# Fitting a nanobody to a bacterial DUF4365 protein

The nanobody studied here covers a patch of helices, loops and strands on a bacterial DUF4365 domain-containing protein, where nonpolar side chains lie among polar and charged ones. None of these binders has been made or tested; all structures and binding effects are predictions.

Target: MSRYVWSKLNSMQVGTFVEYYAKMEFAMYGFQVYTSEVDDRGLDFIARYEDSDFLSIQVKSIRSNSSYVYMTKNNFKISPTQYLVLSLLVEGKIPNLYLIPATAWLEHNSLFKSYDYEGEGYKSKPEWGLNISGKTVHLLELYSFEKLIQSLVDSYDSTNATKAAESSV

Starting nanobody: EVQLVESGGGLVQTGGSLRLSCTASGSIFIFYTIGWYRQVPGTQYELVAGITSSGNINYEDSVKGRFTISRDNAKNTLYLQMNSLKPEDTGMYYCAGFSLEELYHSWGQGTQVTVSS

Modelled complex:
Amino acid sequence: MSRYVWSKLNSMQVGTFVEYYAKMEFAMYGFQVYTSEVDDRGLDFIARYEDSDFLSIQVKSIRSNSSYVYMTKNNFKISPTQYLVLSLLVEGKIPNLYLIPATAWLEHNSLFKSYDYEGEGYKSKPEWGLNISGKTVHLLELYSFEKLIQSLVDSYDSTNATKAAESSV
Amino acid sequence: EVQLVESGGGLVQTGGSLRLSCTASGSIFIFYTIGWYRQVPGTQYELVAGITSSGNINYEDSVKGRFTISRDNAKNTLYLQMNSLKPEDTGMYYCAGFSLEELYHSWGQGTQVTVSS
Repeated sequence: MSRYVWSKLNSMQVGTFVEYYAKMEFAMYGFQVYTSEVDDRGLDFIARYEDSDFLSIQVKSIRSNSSYVYMTKNNFKISPTQYLVLSLLVEGKIPNLYLIPATAWLEHNSLFKSYDYEGEGYKSKPEWGLNISGKTVHLLELYSFEKLIQSLVDSYDSTNATKAAESSV
Repeated sequence: EVQLVESGGGLVQTGGSLRLSCTASGSIFIFYTIGWYRQVPGTQYELVAGITSSGNINYEDSVKGRFTISRDNAKNTLYLQMNSLKPEDTGMYYCAGFSLEELYHSWGQGTQVTVSS
């Protein structure tokens, strides 16, 4: 039985699978996962580690190392609590996940794009873009899911240990 | 880890100026991407201005041309110079940062900015 035959799934089925997969990965690292009842704002789920701030998670999938992914600036705010999970799908392989903080878009480089218009006559909504190509795809490795989520856990564990020590006085 | 302390808020008249400061209590400040965020009552936090460790700067459209972000790495301090202030700029201003080596965002306590007509 073949697994991960992405070419046999439509975009809705792929989207559903990757959202569940992302939630399972957050749960594996000890996050509480909350599903949004309202889907009209681009939010896919909420994650929280113990008593941390709530993280807003959006999920996007690509099937090619040459893709453009975007979120409107109205739906994806630059905030320390906003994250994108990007899933790179390779035929026959489990999804390859990246965890990208929204603050990464402050760099405005060949991978992270910002499209605004200064002045009159806006034709499309402002957006944060992710320009994936043969020249930029290696930059995604800075945001491997395992590295990023482990860094979050380590940071929250350190903060929680500090709070516990202070309150025990 | 890194503690951030905001200061410099206050009450000013429309057209006035304020300078916000965010001082870090850690030695790794210079490797952070740091920004000012504000909470407009009834809304989520939104970026006002940010500066990366490489010096890239981003401003929210409504403050562009009026606000200037800068960083003094020797003092571990981030500044926001706010000129031509408007009542719409009223809110609680927070300093927050992250780095790729430590993907934790630290929130400061916030500093209140109130712009009267």

Numbering is sequential along each chain, with no antibody scheme. Each design is built from, and compared with, the best so far, called the reference.

## 1. Positions 58, 101 and 104

The binder's replacements are N to H at position 58 in CDR2, and E to I at 101 and Y to R at 104 in CDR3. N58 rests on target L106, E101 grazes target S151, and Y104 lies against target S155.

Once they are made, the predicted interaction is greatly strengthened, and this design becomes the reference. H58 stays on target L106, I101 has no stable partner, and R104 only brushes the serines. Elsewhere, binder T33 and H105 gain hydrogen bonds to target E107 and T103, respectively. The benefit may be indirect, and no single replacement can be credited.

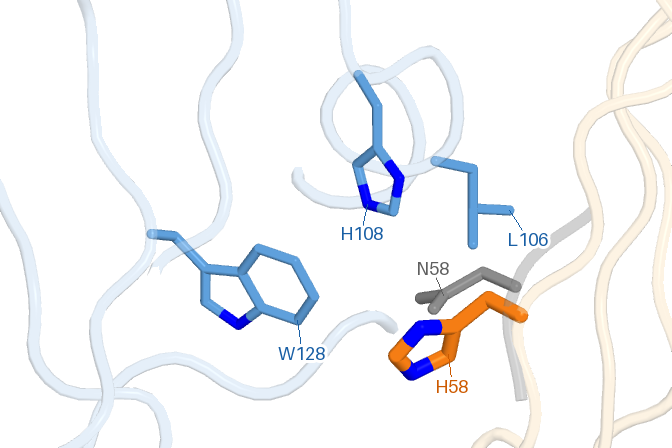
N to H at position 58, with the old side chain gray, the new one orange, and target L106, H108 and W128 blue. Dashes in these pictures mark polar contacts in a single prediction; the text follows the consensus of the predictions, so the two can differ.

## 2. Position 100

The replacement is L to I at position 100 in CDR3, where leucine sits against target L142 and Y143.

Calculations indicate that it disfavors complex formation, so leucine stays. Isoleucine reaches the same residues, but binder L103 leaves target L148 and binder H105 loses its bond to target T103. Branching near the backbone may disturb the rest of the loop.

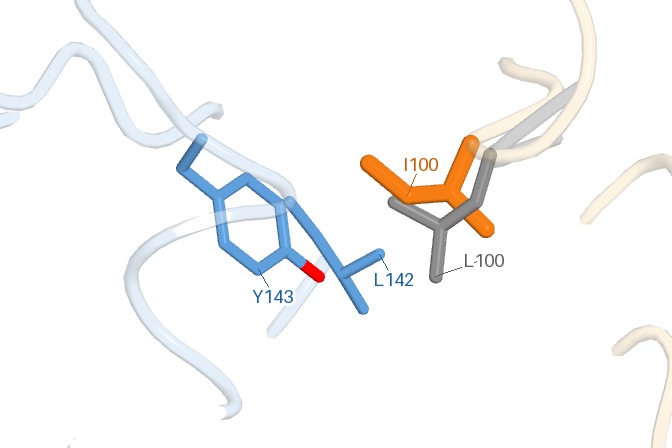
L to I at position 100, with target L142 and Y143.

## 3. Position 50

G to V at position 50 alters a CDR2 residue that lightly touches target L106.

This is a large predicted loss for binding, and the reference stands. The binder cannot be placed confidently on the target, leaving no contacts to interpret. Possibly there is little room for a side chain here.

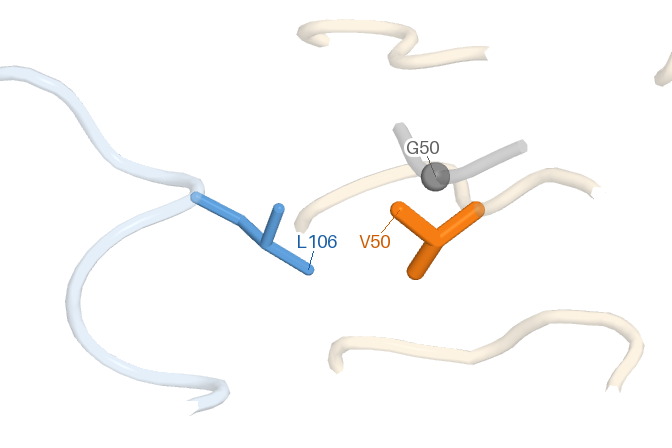
G to V at position 50, with target L106.

## 4. Positions 56, 102 and 104

This design combines N to E at position 56, E to L at 102 and R to H at 104. Binder N56 hydrogen-bonds to the backbone of target E107, the E102 backbone bonds to target S151, and R104 skims target S151 and S155.

The variant is modelled as a severely compromised binder and is dropped. E56 bonds to target H108, but L102 has no lasting contact and H104 only grazes target S155. Binder L103 and H105 lose target L148 and T103, respectively, suggesting that a looser CDR3 outweighs new bonds from CDR2.

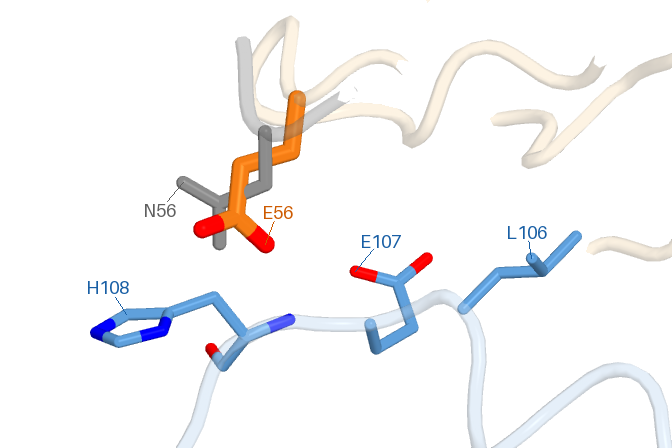
N to E at position 56, with target L106, E107 and H108.

## 5. Position 102

E to S at position 102 changes the CDR3 residue whose backbone bonds to target S151.

It seems to help predicted binding and enters the reference. Serine itself only brushes S151 in this model, while bonding to target E107 passes from binder T33 and N56 to T52. Removing a bulky, charged side chain may let the binder settle better, though the contacts give no clear explanation.

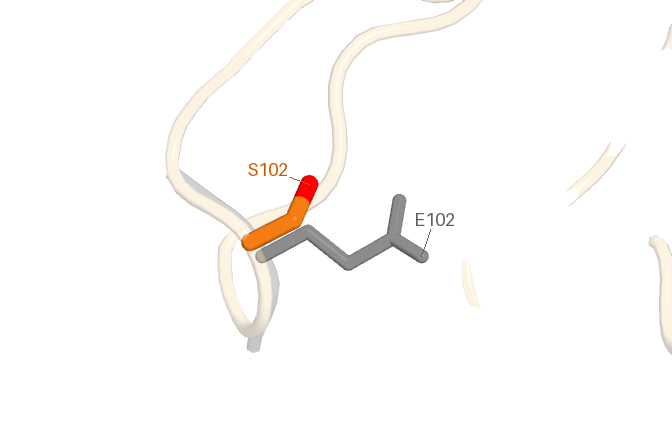
E to S at position 102, with no target residue near enough to draw.

## 6. Position 100

L to R at position 100 puts a positive charge where the binder's leucine leans on target Y143.

Relative to the reference, this is predicted to disfavor complex formation, and it is not kept. Arginine only grazes target E107, L142 and Y143. Together with the isoleucine result, this suggests that the site prefers both leucine's shape and its nonpolar character.

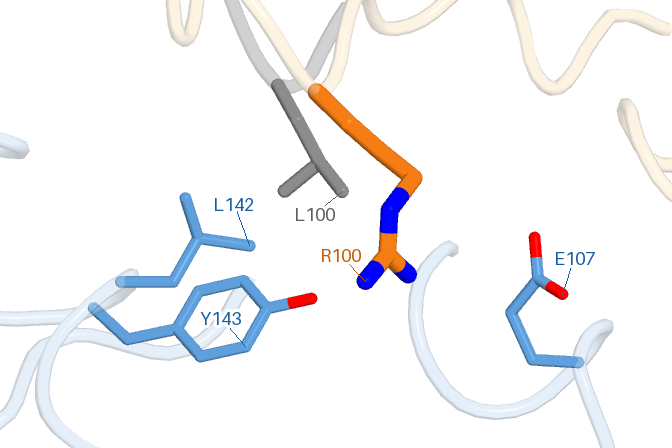
L to R at position 100, with target E107, L142 and Y143.

## 7. Position 103

Next comes L to P at position 103. This CDR3 leucine nestles against target K147 and L148, and its backbone bonds to target S151.

With proline in place, the computed interaction is badly undermined, so the reference holds. P103 touches target L148 and S151 but loses the K147 contact and the backbone bond. Proline's shorter reach and constrained backbone, which lacks an amide hydrogen, could both contribute.

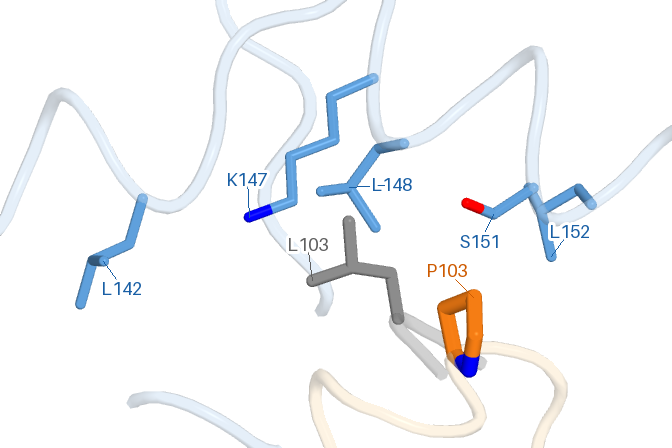
L to P at position 103, with target L142, K147, L148, S151 and L152.

## 8. Position 103

L to V at position 103 replaces the same leucine, in contact with target K147, L148 and S151.

Calculations indicate that valine strongly disfavors complex formation, and leucine remains. It loses the same K147 contact and backbone bond as proline, despite having an amide hydrogen. The shared problem is therefore probably side-chain reach and shape.

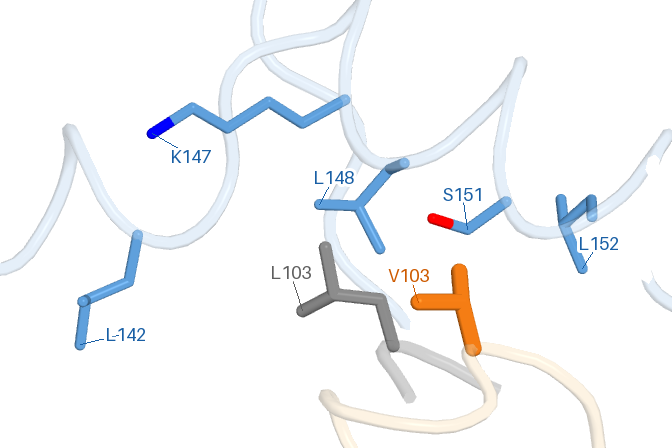
L to V at position 103, with target L142, K147, L148, S151 and L152.

## 9. Positions 33, 54 and 100

The replacements are T to I at position 33, S to A at 54 and L to F at 100. In CDR1, T33 touches target L106 and bonds to the backbone of target T103. Binder S54 bonds to target E107, and L100 meets target Y143.

The set is a predicted loss for binding and is discarded. I33 covers target T103, A104 and L106, and F100 rests on target L142, but binder positions 52, 54 and 56 stop bonding to target E107. The new packing may not repay those lost bonds, although the individual effects cannot be separated.

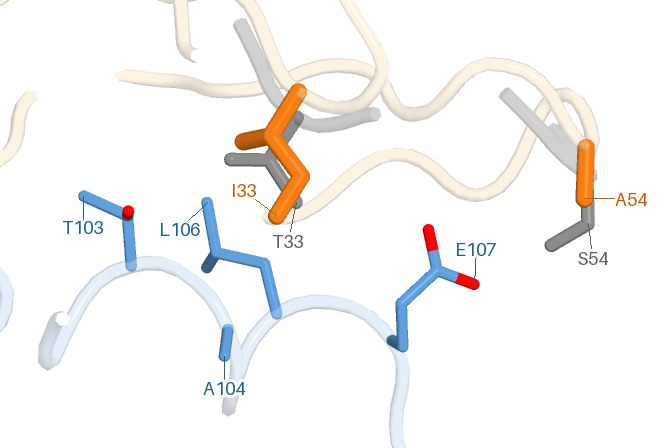
T to I at position 33 and S to A at 54, with target T103, A104, L106 and E107.

## 10. Position 32

Y to D at position 32 replaces a CDR1 tyrosine that lies on target A104 and E107 and bonds to target N109.

The variant behaves as an improved binder in the calculations and becomes the reference. Aspartate makes no persistent contact, and binder T33 loses its bond to the target T103 backbone. The contacts do not explain this gain.

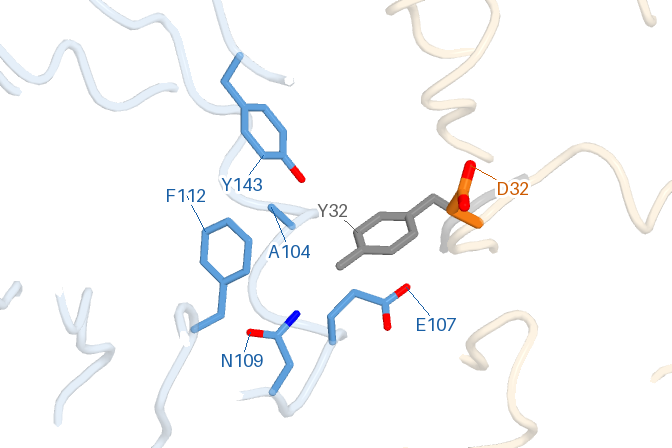
Y to D at position 32, with target A104, E107, N109, F112 and Y143.

## 11. Position 50

G to N at position 50 adds a polar side chain where the binder just reaches target L106.

It seems to hurt predicted binding, so glycine stays. N50 bonds to target E107, but the binder shifts, and its framework residues Y37 and L47 leave target P80 and I78, respectively. As with valine, added bulk may prevent the original fit.

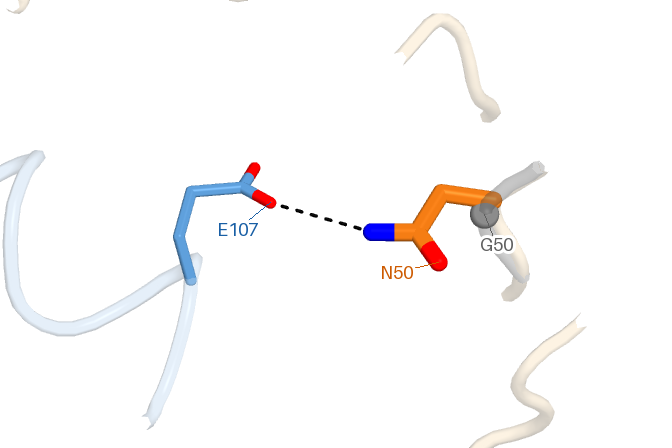
G to N at position 50, with target E107 and the old binder overlaid on the new pose.

## 12. Positions 52, 104 and 105

This design joins T to A at position 52, R to F at 104 and H to N at 105. Binder T52 touches target L106 and E107, while R104 now bonds to target S151 and rests on S155. Binder H105 sits against target P80, P101 and T103, hydrogen-bonding to Y83 and T103.

Relative to the reference, the combination is expected to strongly disfavor complex formation, and it is set aside. A52 keeps its neighbors, but F104 and N105 make only glancing contacts. Lost CDR3 packing and hydrogen bonds are a plausible cause.

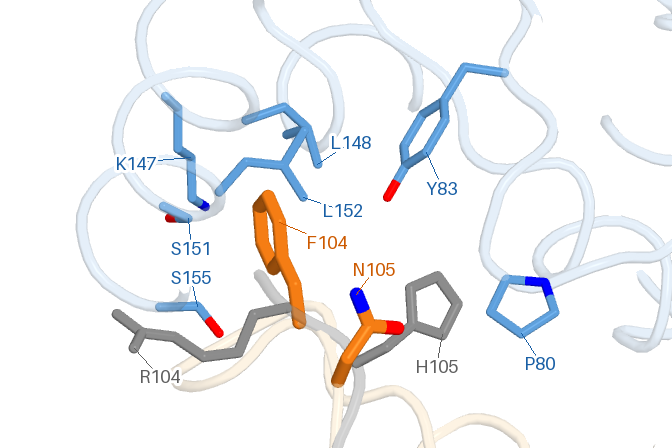
H to N at position 105 and R to F at 104, with target residues including P80, Y83, S151 and S155.

## 13. Position 105

H to A at position 105 removes the binder ring that contacts target P80, Y83, P101 and T103.

Once this replacement is made, the modelled interaction is sharply weakened, so histidine stays. Alanine retains only target P80, the pose moves, and binder positions 100, 102 and 103 also lose contacts. Histidine probably anchors CDR3 by combining ring packing with hydrogen bonding.

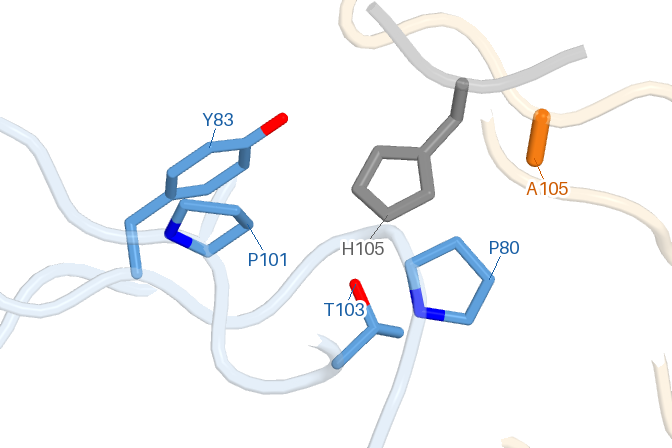
H to A at position 105, with target P80, Y83, P101 and T103.

## 14. Position 30

I to S at position 30 changes a CDR1 residue with no consistent target contact.

Calculations indicate that it is roughly neutral toward complex formation, and the reference keeps isoleucine. Serine finds no steady partner either, which likely explains the indifference.

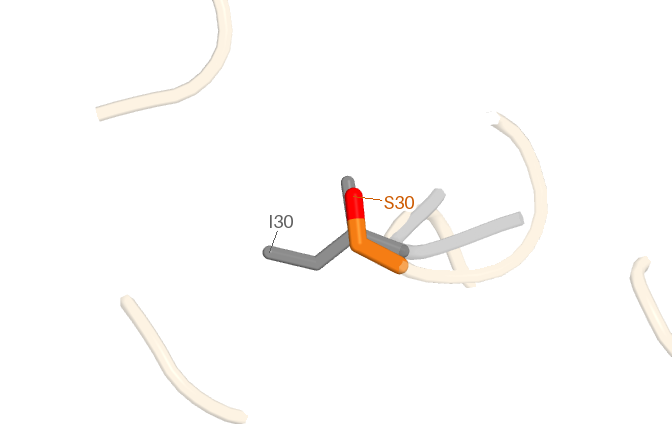
I to S at position 30, with no target residue close enough to show.

## 15. Positions 32, 52 and 105

The replacements are D to Y at position 32, T to Y at 52 and H to Y at 105. Binder D32 has no stable partner, T52 meets target L106 and E107, and H105 engages target P80, Y83, P101 and T103.

Together they are a large predicted loss for binding and are not retained. No reliable binding arrangement emerges. Tyrosine may be too bulky at 52 or 105, and restoring it at 32 undoes an earlier gain, but the blame cannot be divided.

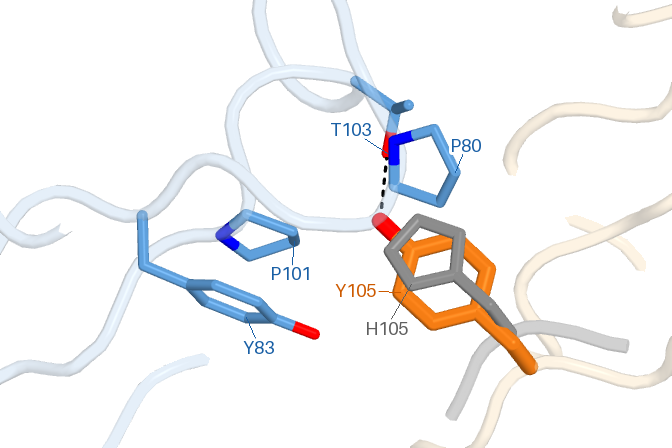
H to Y at position 105, with target P80, Y83, P101 and T103.

## What this target wants

Design 10 is the best overall and is predicted to bind far better than the start. It carries D32, H58, I101, S102 and R104.

Final nanobody: EVQLVESGGGLVQTGGSLRLSCTASGSIFIFDTIGWYRQVPGTQYELVAGITSSGNIHYEDSVKGRFTISRDNAKNTLYLQMNSLKPEDTGMYYCAGFSLISLRHSWGQGTQVTVSS

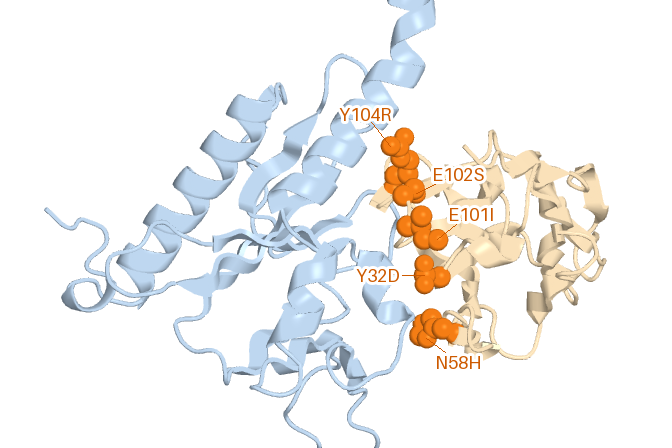
The final complex, with the target pale blue, the binder pale orange, and side chains that differ from the start as orange spheres.

The predictions favor an interface carried by CDR3: histidine at 105 to pack and hydrogen-bond around target P80, Y83 and T103, leucine at 103 against target K147 and L148, and leucine at 100 against target L142 and Y143. Binder residues 102 to 104 hydrogen-bond to target S151. Around this core, binder T33, T52 and H58 surround target L106, while framework Y37, Y45, L47 and W107 cover the target loop from I78 to T81.

The predictions also favor serine over glutamate at binder position 102, aspartate over tyrosine at 32, and glycine at 50. They argue against adding bulk at 50, shortening or reshaping either CDR3 leucine, placing arginine at 100, or removing the histidine ring at 105.